The target is a leucine-rich repeat variant from Streptomycetaceae, and the binder is a nanobody. Residues are numbered sequentially along each chain shown.

Target sequence: MEEQQPSTSAPTTGCDRSTGPDLRNGLQNDLRNDLRNDPWDDLMDQLLDDPSEEVRRAATLRTRDTAALWRAAEDVPAVRAAAAANPHAPADLLAELADDHDGDVRAAVVRNPACPPGLRHRVAAAHAQAPSPCTPKH

Starting nanobody: EVQLQESGGGLVQAGGSLRLSCAASGSISSFFLVGWYRQAPGKQREVVAVIFKNGTIRYVDSVKGRFTISRDNAKNTVYLQMNSLKPEDTAVYYCNVERDPETFESEWGKGTLVTVSS

Folding the sequences together gives this model.
Amino acid sequence: MEEQQPSTSAPTTGCDRSTGPDLRNGLQNDLRNDLRNDPWDDLMDQLLDDPSEEVRRAATLRTRDTAALWRAAEDVPAVRAAAAANPHAPADLLAELADDHDGDVRAAVVRNPACPPGLRHRVAAAHAQAPSPCTPKH
Amino acid sequence: EVQLQESGGGLVQAGGSLRLSCAASGSISSFFLVGWYRQAPGKQREVVAVIFKNGTIRYVDSVKGRFTISRDNAKNTVYLQMNSLKPEDTAVYYCNVERDPETFESEWGKGTLVTVSS
């Protein structure tokens, strides 16, 4: 006699895609990504340290490691912008990047849903007054 | 939307070789990333090898020196050559493509079973 265990942890894989037919907007896709293991978990450290900035940028967009995000904030502009765009970026990191020399980095802070509203207002006001035609950074 | 079809799985003795193929319905050179992943029974899915659009290739440590990922852009196909197979390599192998790292959009194949017997 085969006894089934009804106390199974279904759904244990995180996101339940069958529960939201009315939620076929973009929100359910975002939750699925947030609730799943990142397929890169075993490679993340290699990718965050890769010599190619394109690879580091992609890893920085995905990592949940806040220490890695803080290190990325000292990288080249494309990687700093990725840290500013990361949904897991802490508010104090976003505040740091809000004063970045690079306009694409500052724009990424404003676009990040994790950006506090007061910080978003401060960046928008400063951008409207910034006359910087070139980037003397480095 | 792209469709992915894996093939080449099967039963092989330890120490043997298999070559997996993943045929895509569209151009693979346009994807930011293509890769192979695997899921062993009772374990979570893990990356095996990836190719970035810029040509960068990375392998998980457990397969370095034994597995080789490659692509043929003319055939829109990604390959995984698996040599020196071990029983620990037994898993369902999945192909995955990522279009744009910023939107987190990816497409998965249905998988192909690799069984390595001792």

The structures and binding outcomes described here are all computed predictions; none has been measured in an experiment.

### Design 1: L33T and E102D

The first design makes two edits to the starting nanobody: L to T at position 33, in CDR1, and E to D at position 102, in CDR3. It is predicted to bind more tightly, so both edits are carried forward.

Before the edits, the binder's L33 packs against W40, a tryptophan in a target loop. T33 keeps that contact. E102 pairs its negative charge with the target's positive R57 and also packs on R57 and L61. D102 is shorter and keeps only the charge pairing. The binder resettles slightly, and two CDR2 residues gain contacts: V50 now packs on W40, and F52 reaches A58. These gains may contribute to the improvement, but the two edits came together and cannot be credited separately.

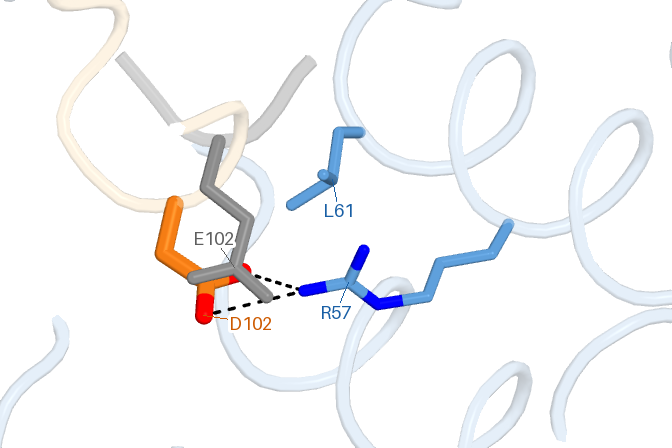
E to D at position 102, with the old side chain in gray, the new one in orange and the target's R57 and L61 in blue. These views use one predicted model apiece and draw its polar contacts as dashes; the text follows the consensus of the predictions, so the two can differ.

### Design 2: Y59N

This edit changes Y to N at position 59, at the end of CDR2. Predicted affinity is essentially unchanged, and the running best stays as it was.

In the running best, Y59 makes only marginal contact with the target's L43. N59 does much the same, adding an equally marginal contact with Q46. Around it, the binder's R58 gains packing on L43, while V50 loses W40, F52 loses A58 and T56 loses V55. The side chain at 59 probably matters little here, since neither a large aromatic nor a small polar one engages the target firmly.

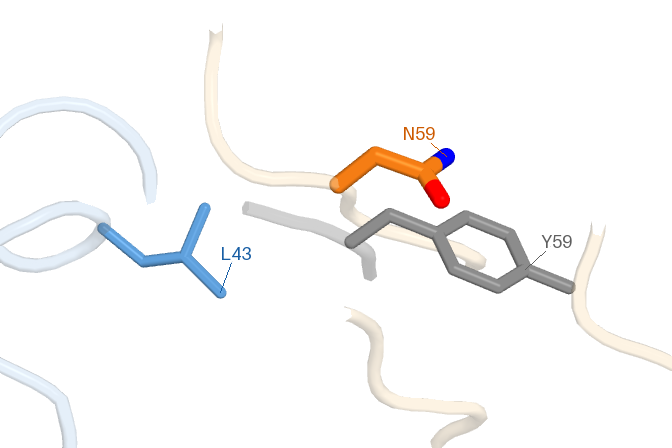
Y to N at position 59, shown with the target's L43.

### Design 3: T33P

Position 33 comes up again, this time with T to P. The modelled interaction gets much weaker, and the edit is dropped.

T33 packs on the target's W40 in the running best. With P33, the nanobody takes up a different placement, in which the proline lies only loosely near R57, A58 and R62. The loss of the W40 contact probably contributes, although the whole interface has changed and the cost cannot be pinned to that one contact.

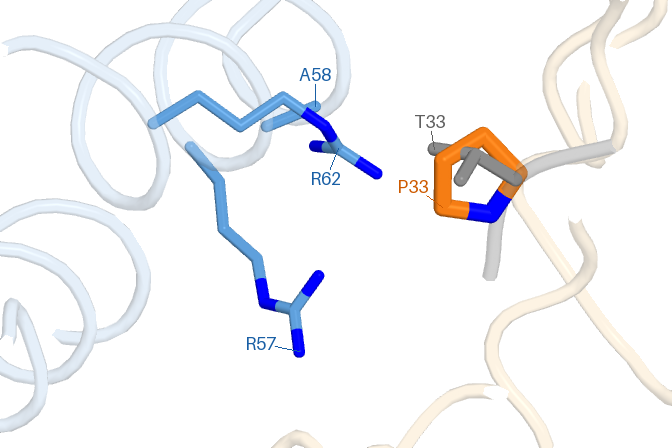
T to P at position 33, with the old binder laid onto the new pose and the target's R57, A58 and R62 drawn.

### Design 4: N54T, D102I and F104Y

Three edits arrive together: N to T at position 54 in CDR2, then D to I at position 102 and F to Y at position 104, both in CDR3. The combination is expected to reduce affinity sharply, and the running best is kept.

At 54, the old asparagine hydrogen-bonds to the target's S52 and packs on its E54. The threonine still packs on E54 but now hydrogen-bonds to it instead of S52. At 102, the charge pairing with the target's R57 gives way to simple packing on the same arginine. At 104, the aromatic ring moves from L61 to L27. Replacing an acid with an uncharged side chain beside R57 is a plausible part of the loss, but nothing here isolates it from the other two edits.

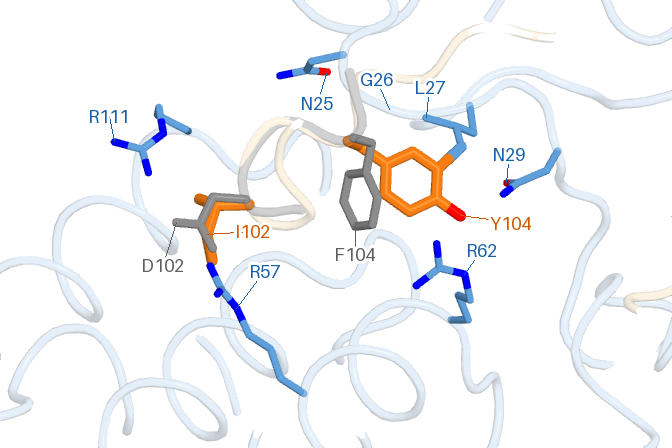
F to Y at position 104 and D to I at position 102, with the old binder laid onto the new pose and the target's N25, G26, L27, N29, R57, R62 and R111 drawn.

### Design 5: R99K

Position 99 lies in CDR3, and here R becomes K. The prediction shows no meaningful change in affinity, so the running best still stands.

Neither side chain makes a lasting contact with the target. Both are also positively charged, so the edit preserves the local character. The small rearrangements lie elsewhere: the binder's R58 gains L43, while V50 loses W40 and F52 loses A58.

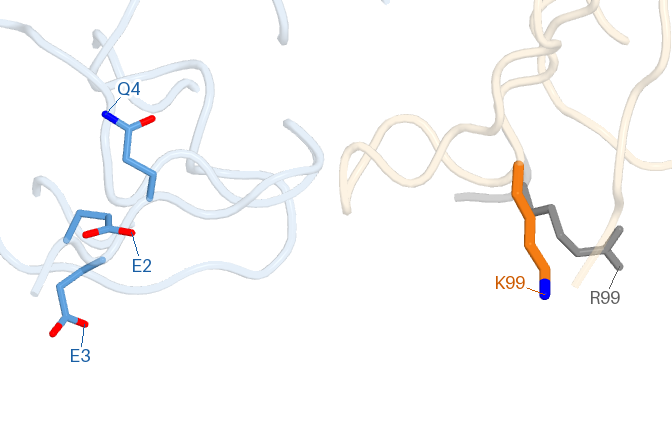
R to K at position 99, shown with the target's E2, E3 and Q4.

### Design 6: R99L, D100F and E107Y

This design edits CDR3 at three places: R to L at position 99, D to F at position 100 and E to Y at position 107. Despite the change in character, it is predicted to bind about as well as the running best, which remains in place.

Three charged side chains become uncharged, two of them aromatic. None of the three positions holds a steady contact with the target before or after. That probably explains the flat result, though offsetting effects cannot be ruled out.

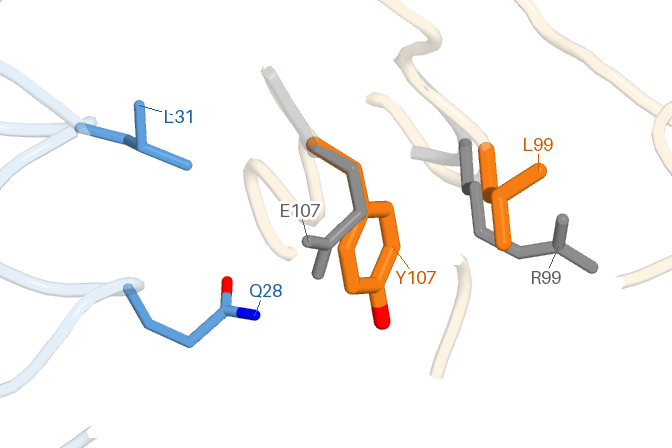
E to Y at position 107 and R to L at position 99, with the old binder laid onto the new pose and the target's Q28 and L31 drawn.

### Design 7: T33D, R99I and P101M

One edit falls in CDR1, T to D at position 33, and two in CDR3, R to I at position 99 and P to M at position 101. The modelled interaction gets much weaker, and none of the three is kept.

In the running best, T33 packs on the target's W40 and P101 on its L61, while R99 touches nothing steadily. With the edits in place, the model no longer settles on a trustworthy arrangement, so new contacts cannot be read. A charged aspartate is likely a poor partner for the aromatic W40, but the loss may also owe something to the other edits.

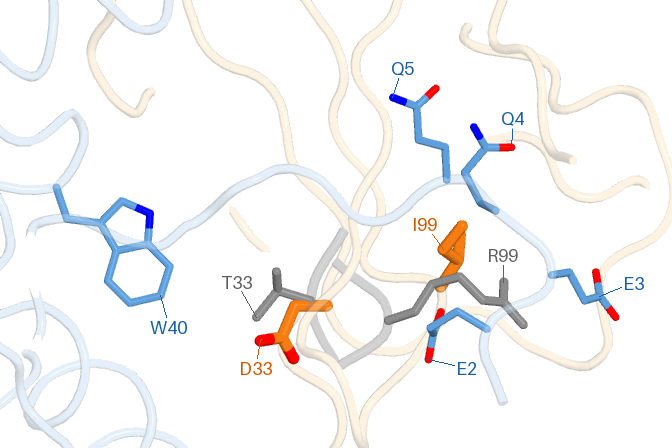
T to D at position 33 and R to I at position 99, with the variant laid onto the earlier design's pose and the target's E2, E3, Q4, Q5 and W40 drawn.

### Design 8: F52L

A single edit in CDR2 changes F to L at position 52. It is predicted to bind far more weakly, and F52 is retained.

F52 packs against four target residues at once: W40, L47, V55 and A58. With leucine there, no reliable placement emerges. Leucine is also greasy, so the likely shortfall is the size and aromatic ring of phenylalanine.

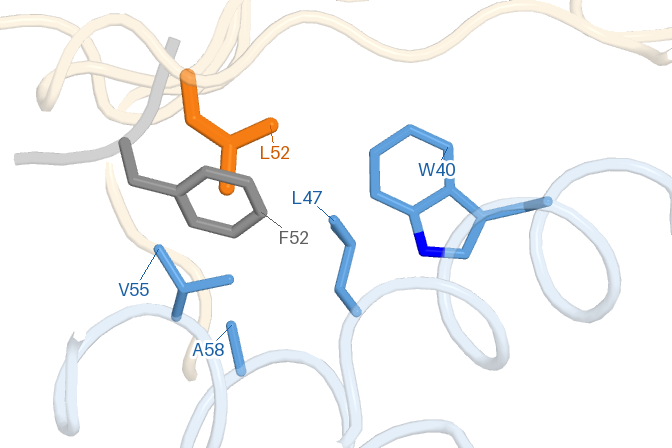
F to L at position 52, shown with the target's W40, L47, V55 and A58.

### Design 9: F104G

This edit replaces F with G at position 104 in CDR3. Predicted affinity is higher, and G104 joins the running best.

The old phenylalanine packs on the target's L61; glycine, with no side chain to offer, makes no steady contact. Other contacts disappear too: V50 with W40, F52 with A58, and P101 with L61. A shorter contact list accompanies a better prediction, so the contacts do not explain this gain.

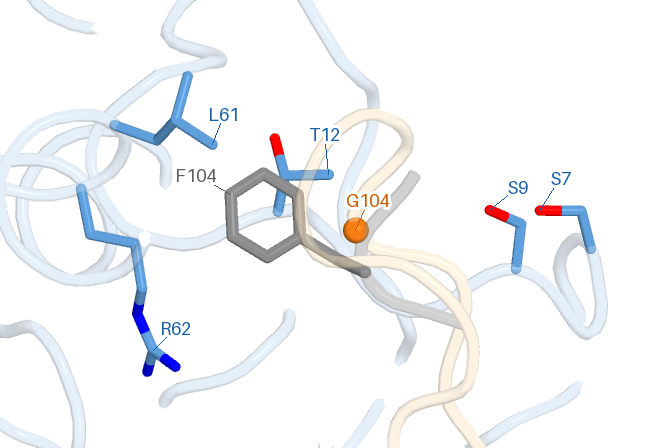
F to G at position 104, shown with the target's S7, S9, T12, L61 and R62.

### Design 10: F32Y and S106F

Here F becomes Y at position 32 in CDR1, and S becomes F at position 106 in CDR3. The pair is expected to reduce affinity, and the running best does not change.

F32 packs on the target's A58. Y32 appears to do much more: it packs on E54, R57, A58 and L61, hydrogen-bonds to E54 and R57, and its side chain also hydrogen-bonds to the backbone of A58. F106 adds packing on R62, and F52 regains A58. On contacts alone this should look better, so the weaker prediction remains unexplained, and the blame cannot be divided between the edits.

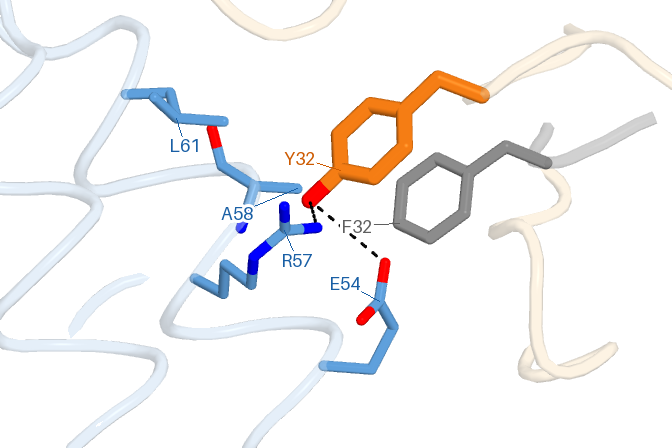
F to Y at position 32, shown with the target's E54, R57, A58 and L61.

### Design 11: V50L

V to L at position 50 makes a CDR2 side chain slightly larger. Predicted affinity holds level, and V50 stays.

Valine only grazes the target's W40 and L43 in the running best, whereas leucine packs on both. The fuller contact brings no predicted benefit. Both side chains are greasy and similar in size, which may be why the model treats them alike.

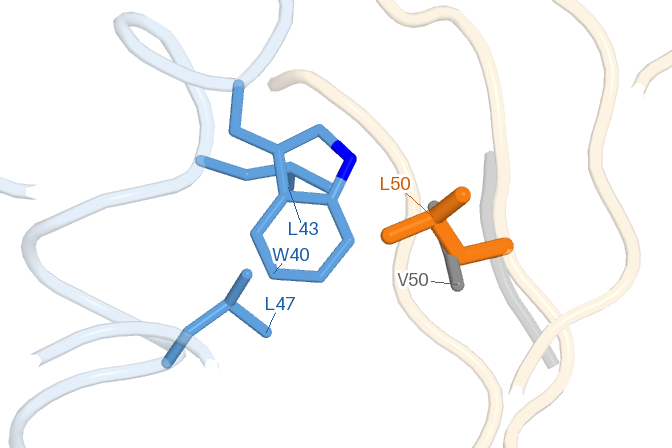
V to L at position 50, shown with the target's W40, L43 and L47.

### Design 12: V34L, N54D and G104F

Three edits are combined: V to L at position 34 in CDR1, N to D at position 54 in CDR2, and G to F at position 104 in CDR3, which restores the original phenylalanine. The modelled interaction gets stronger, and all three are carried forward.

Position 34 has no steady target contact either way. D54 keeps the hydrogen bond to the target's S52 and adds packing on E54, even though both acids are negative. F104 only brushes L61. Elsewhere, F32 gains L61, V50 gains W40 and F52 gains A58, while D102 loses its charge pairing with R57. The added greasy packing may help, but no single edit can claim the gain.

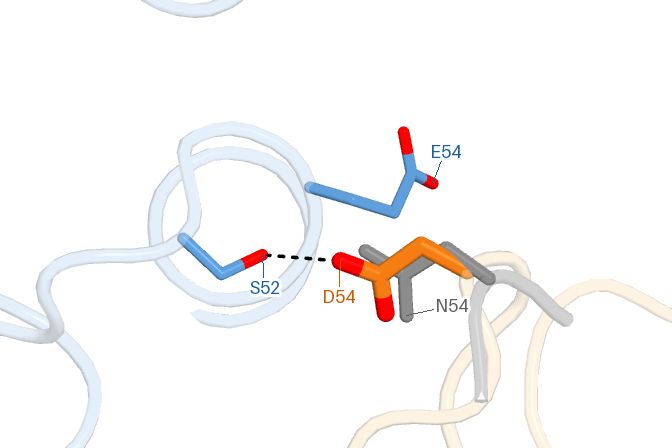
N to D at position 54, with the old binder laid onto the new pose and the target's S52 and E54 drawn.

### Design 13: V50G

Position 50 is edited again, from V to G. This version is predicted to bind much more weakly, and the running best is unchanged.

V50 now packs on the target's W40; glycine leaves that contact empty. The framework also loses its hold: Q44 no longer packs on N37, and the backbone hydrogen bond between V47 and P39 is gone. E46 also moves away from the similarly charged D42. The missing greasy side chain is a likely cause, since valine and leucine were predicted to perform equally at this position.

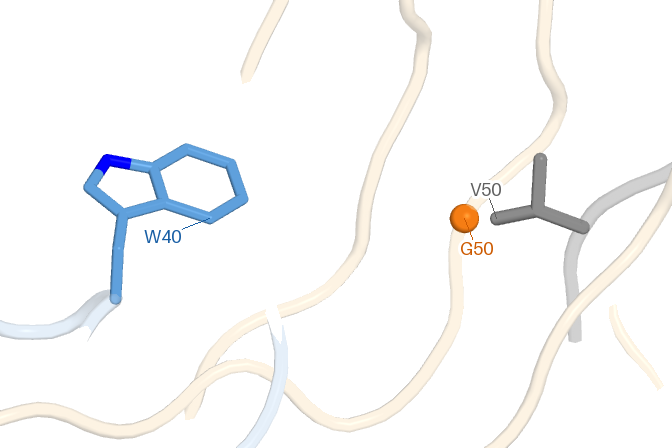
V to G at position 50, shown with the target's W40.

### Design 14: T33L, D54N and R99Y

This design changes T to L at position 33, D to N at position 54 and R to Y at position 99. Predicted affinity is far lower, and the running best is kept.

L33 still packs on the target's W40. N54 keeps its hydrogen bond to S52 but loses its packing on E54, and Y99 finds no steady partner. Some contacts appear: Y59's backbone hydrogen-bonds to Q46, D102 pairs with R57, and F104 packs on R62. Others vanish: F32 with L61, V50 with W40, and K53 with E54. The mixed picture does not account for so large a drop, nor does it single out an edit.

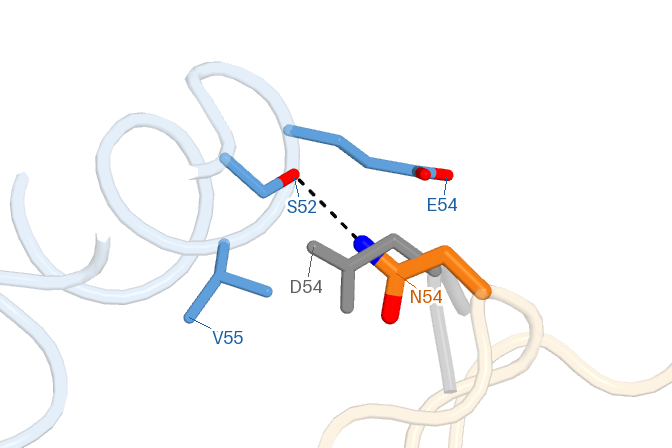
D to N at position 54, with the old binder laid onto the new pose and the target's S52, E54 and V55 drawn.

### Design 15: T33A

The only edit is T to A at position 33. The modelled interaction weakens greatly, and T33 remains.

Threonine packs on the target's W40, but with alanine the model finds no dependable placement. Alanine is smaller and lacks threonine's polar hydroxyl group; either difference could matter, and the prediction does not separate them.

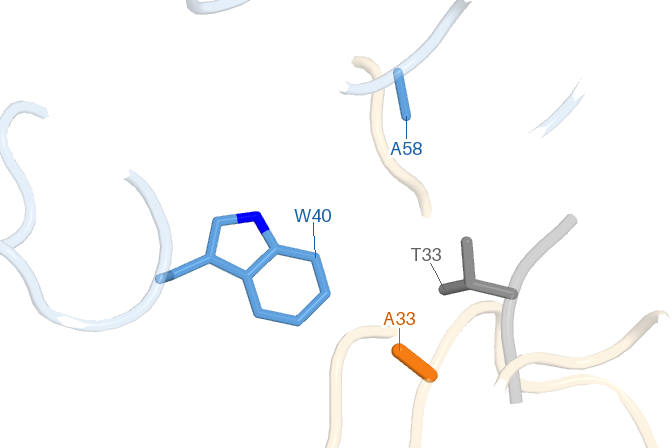
T to A at position 33, shown with the target's W40 and A58.

### Design 16: F32G

The edit is F to G at position 32 in CDR1. It is expected to reduce affinity severely, and F32 stays.

F32 packs on the target's R57, A58 and L61, and glycine touches none of them steadily. The disturbance spreads: T33 loses W40, Y37 loses its hydrogen bond to W40, and Q44 loses N37. R45 gains packing on P39, and E98 pairs with R57 while coming close to the like-charged E54. Losing a large aromatic side chain probably costs more than these new contacts return.

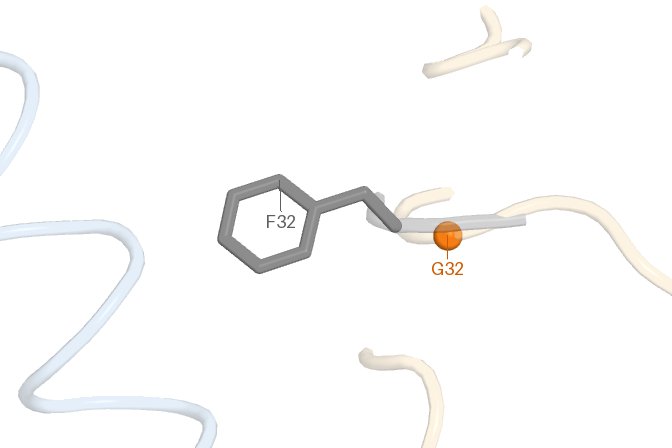
F to G at position 32, with the old binder laid onto the new pose and no target residue close enough to be drawn.

### The overall best

The best design is the one reached with V34L, N54D and G104F. Relative to the starting nanobody it carries L33T, V34L, N54D and E102D, with phenylalanine back at position 104. It is predicted to bind far more tightly than the start.

Final nanobody: EVQLQESGGGLVQAGGSLRLSCAASGSISSFFTLGWYRQAPGKQREVVAVIFKDGTIRYVDSVKGRFTISRDNAKNTVYLQMNSLKPEDTAVYYCNVERDPDTFESEWGKGTLVTVSS

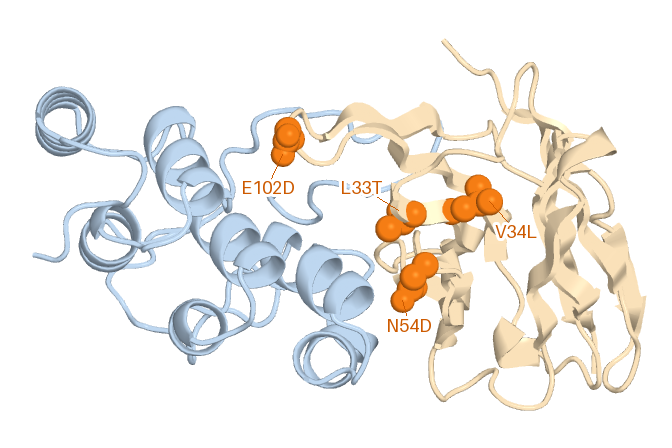
The whole final complex, with the target in pale blue, the binder in pale orange and the side chains that differ from the start as orange spheres.

### What this target wants from a binder

The predictions favor a greasy, partly aromatic surface built around the target's W40 and the neighboring A58 and L61. F52 is the clearest anchor: even leucine is predicted to fail there. F32 should stay large and aromatic; glycine costs heavily, while the weaker result with tyrosine came alongside another edit. At position 50, a medium-sized greasy side chain suits W40, with valine and leucine equivalent and glycine poor.

Position 33 favors threonine. Alanine and proline each fail alone, while aspartate and leucine fail only in combinations, so their own cost is less certain.

At position 54, aspartate belongs to the best design, but its separate value is unproven. The same caution applies to leucine at 34 and aspartate at 102. Position 104 gives no simple rule: glycine helped in one setting, and phenylalanine returned in a better combination. Positions 59 and 99 look tolerant, because their side chains barely engage the target.

Opposite charges also line the final interface, with the binder's R58 facing the target's D50 and its E98 facing R62. Neither was edited, so keeping them is sensible rather than proven. Above all, the predictions advise against hollowing out the greasy center, and against assuming that more contacts always mean tighter binding.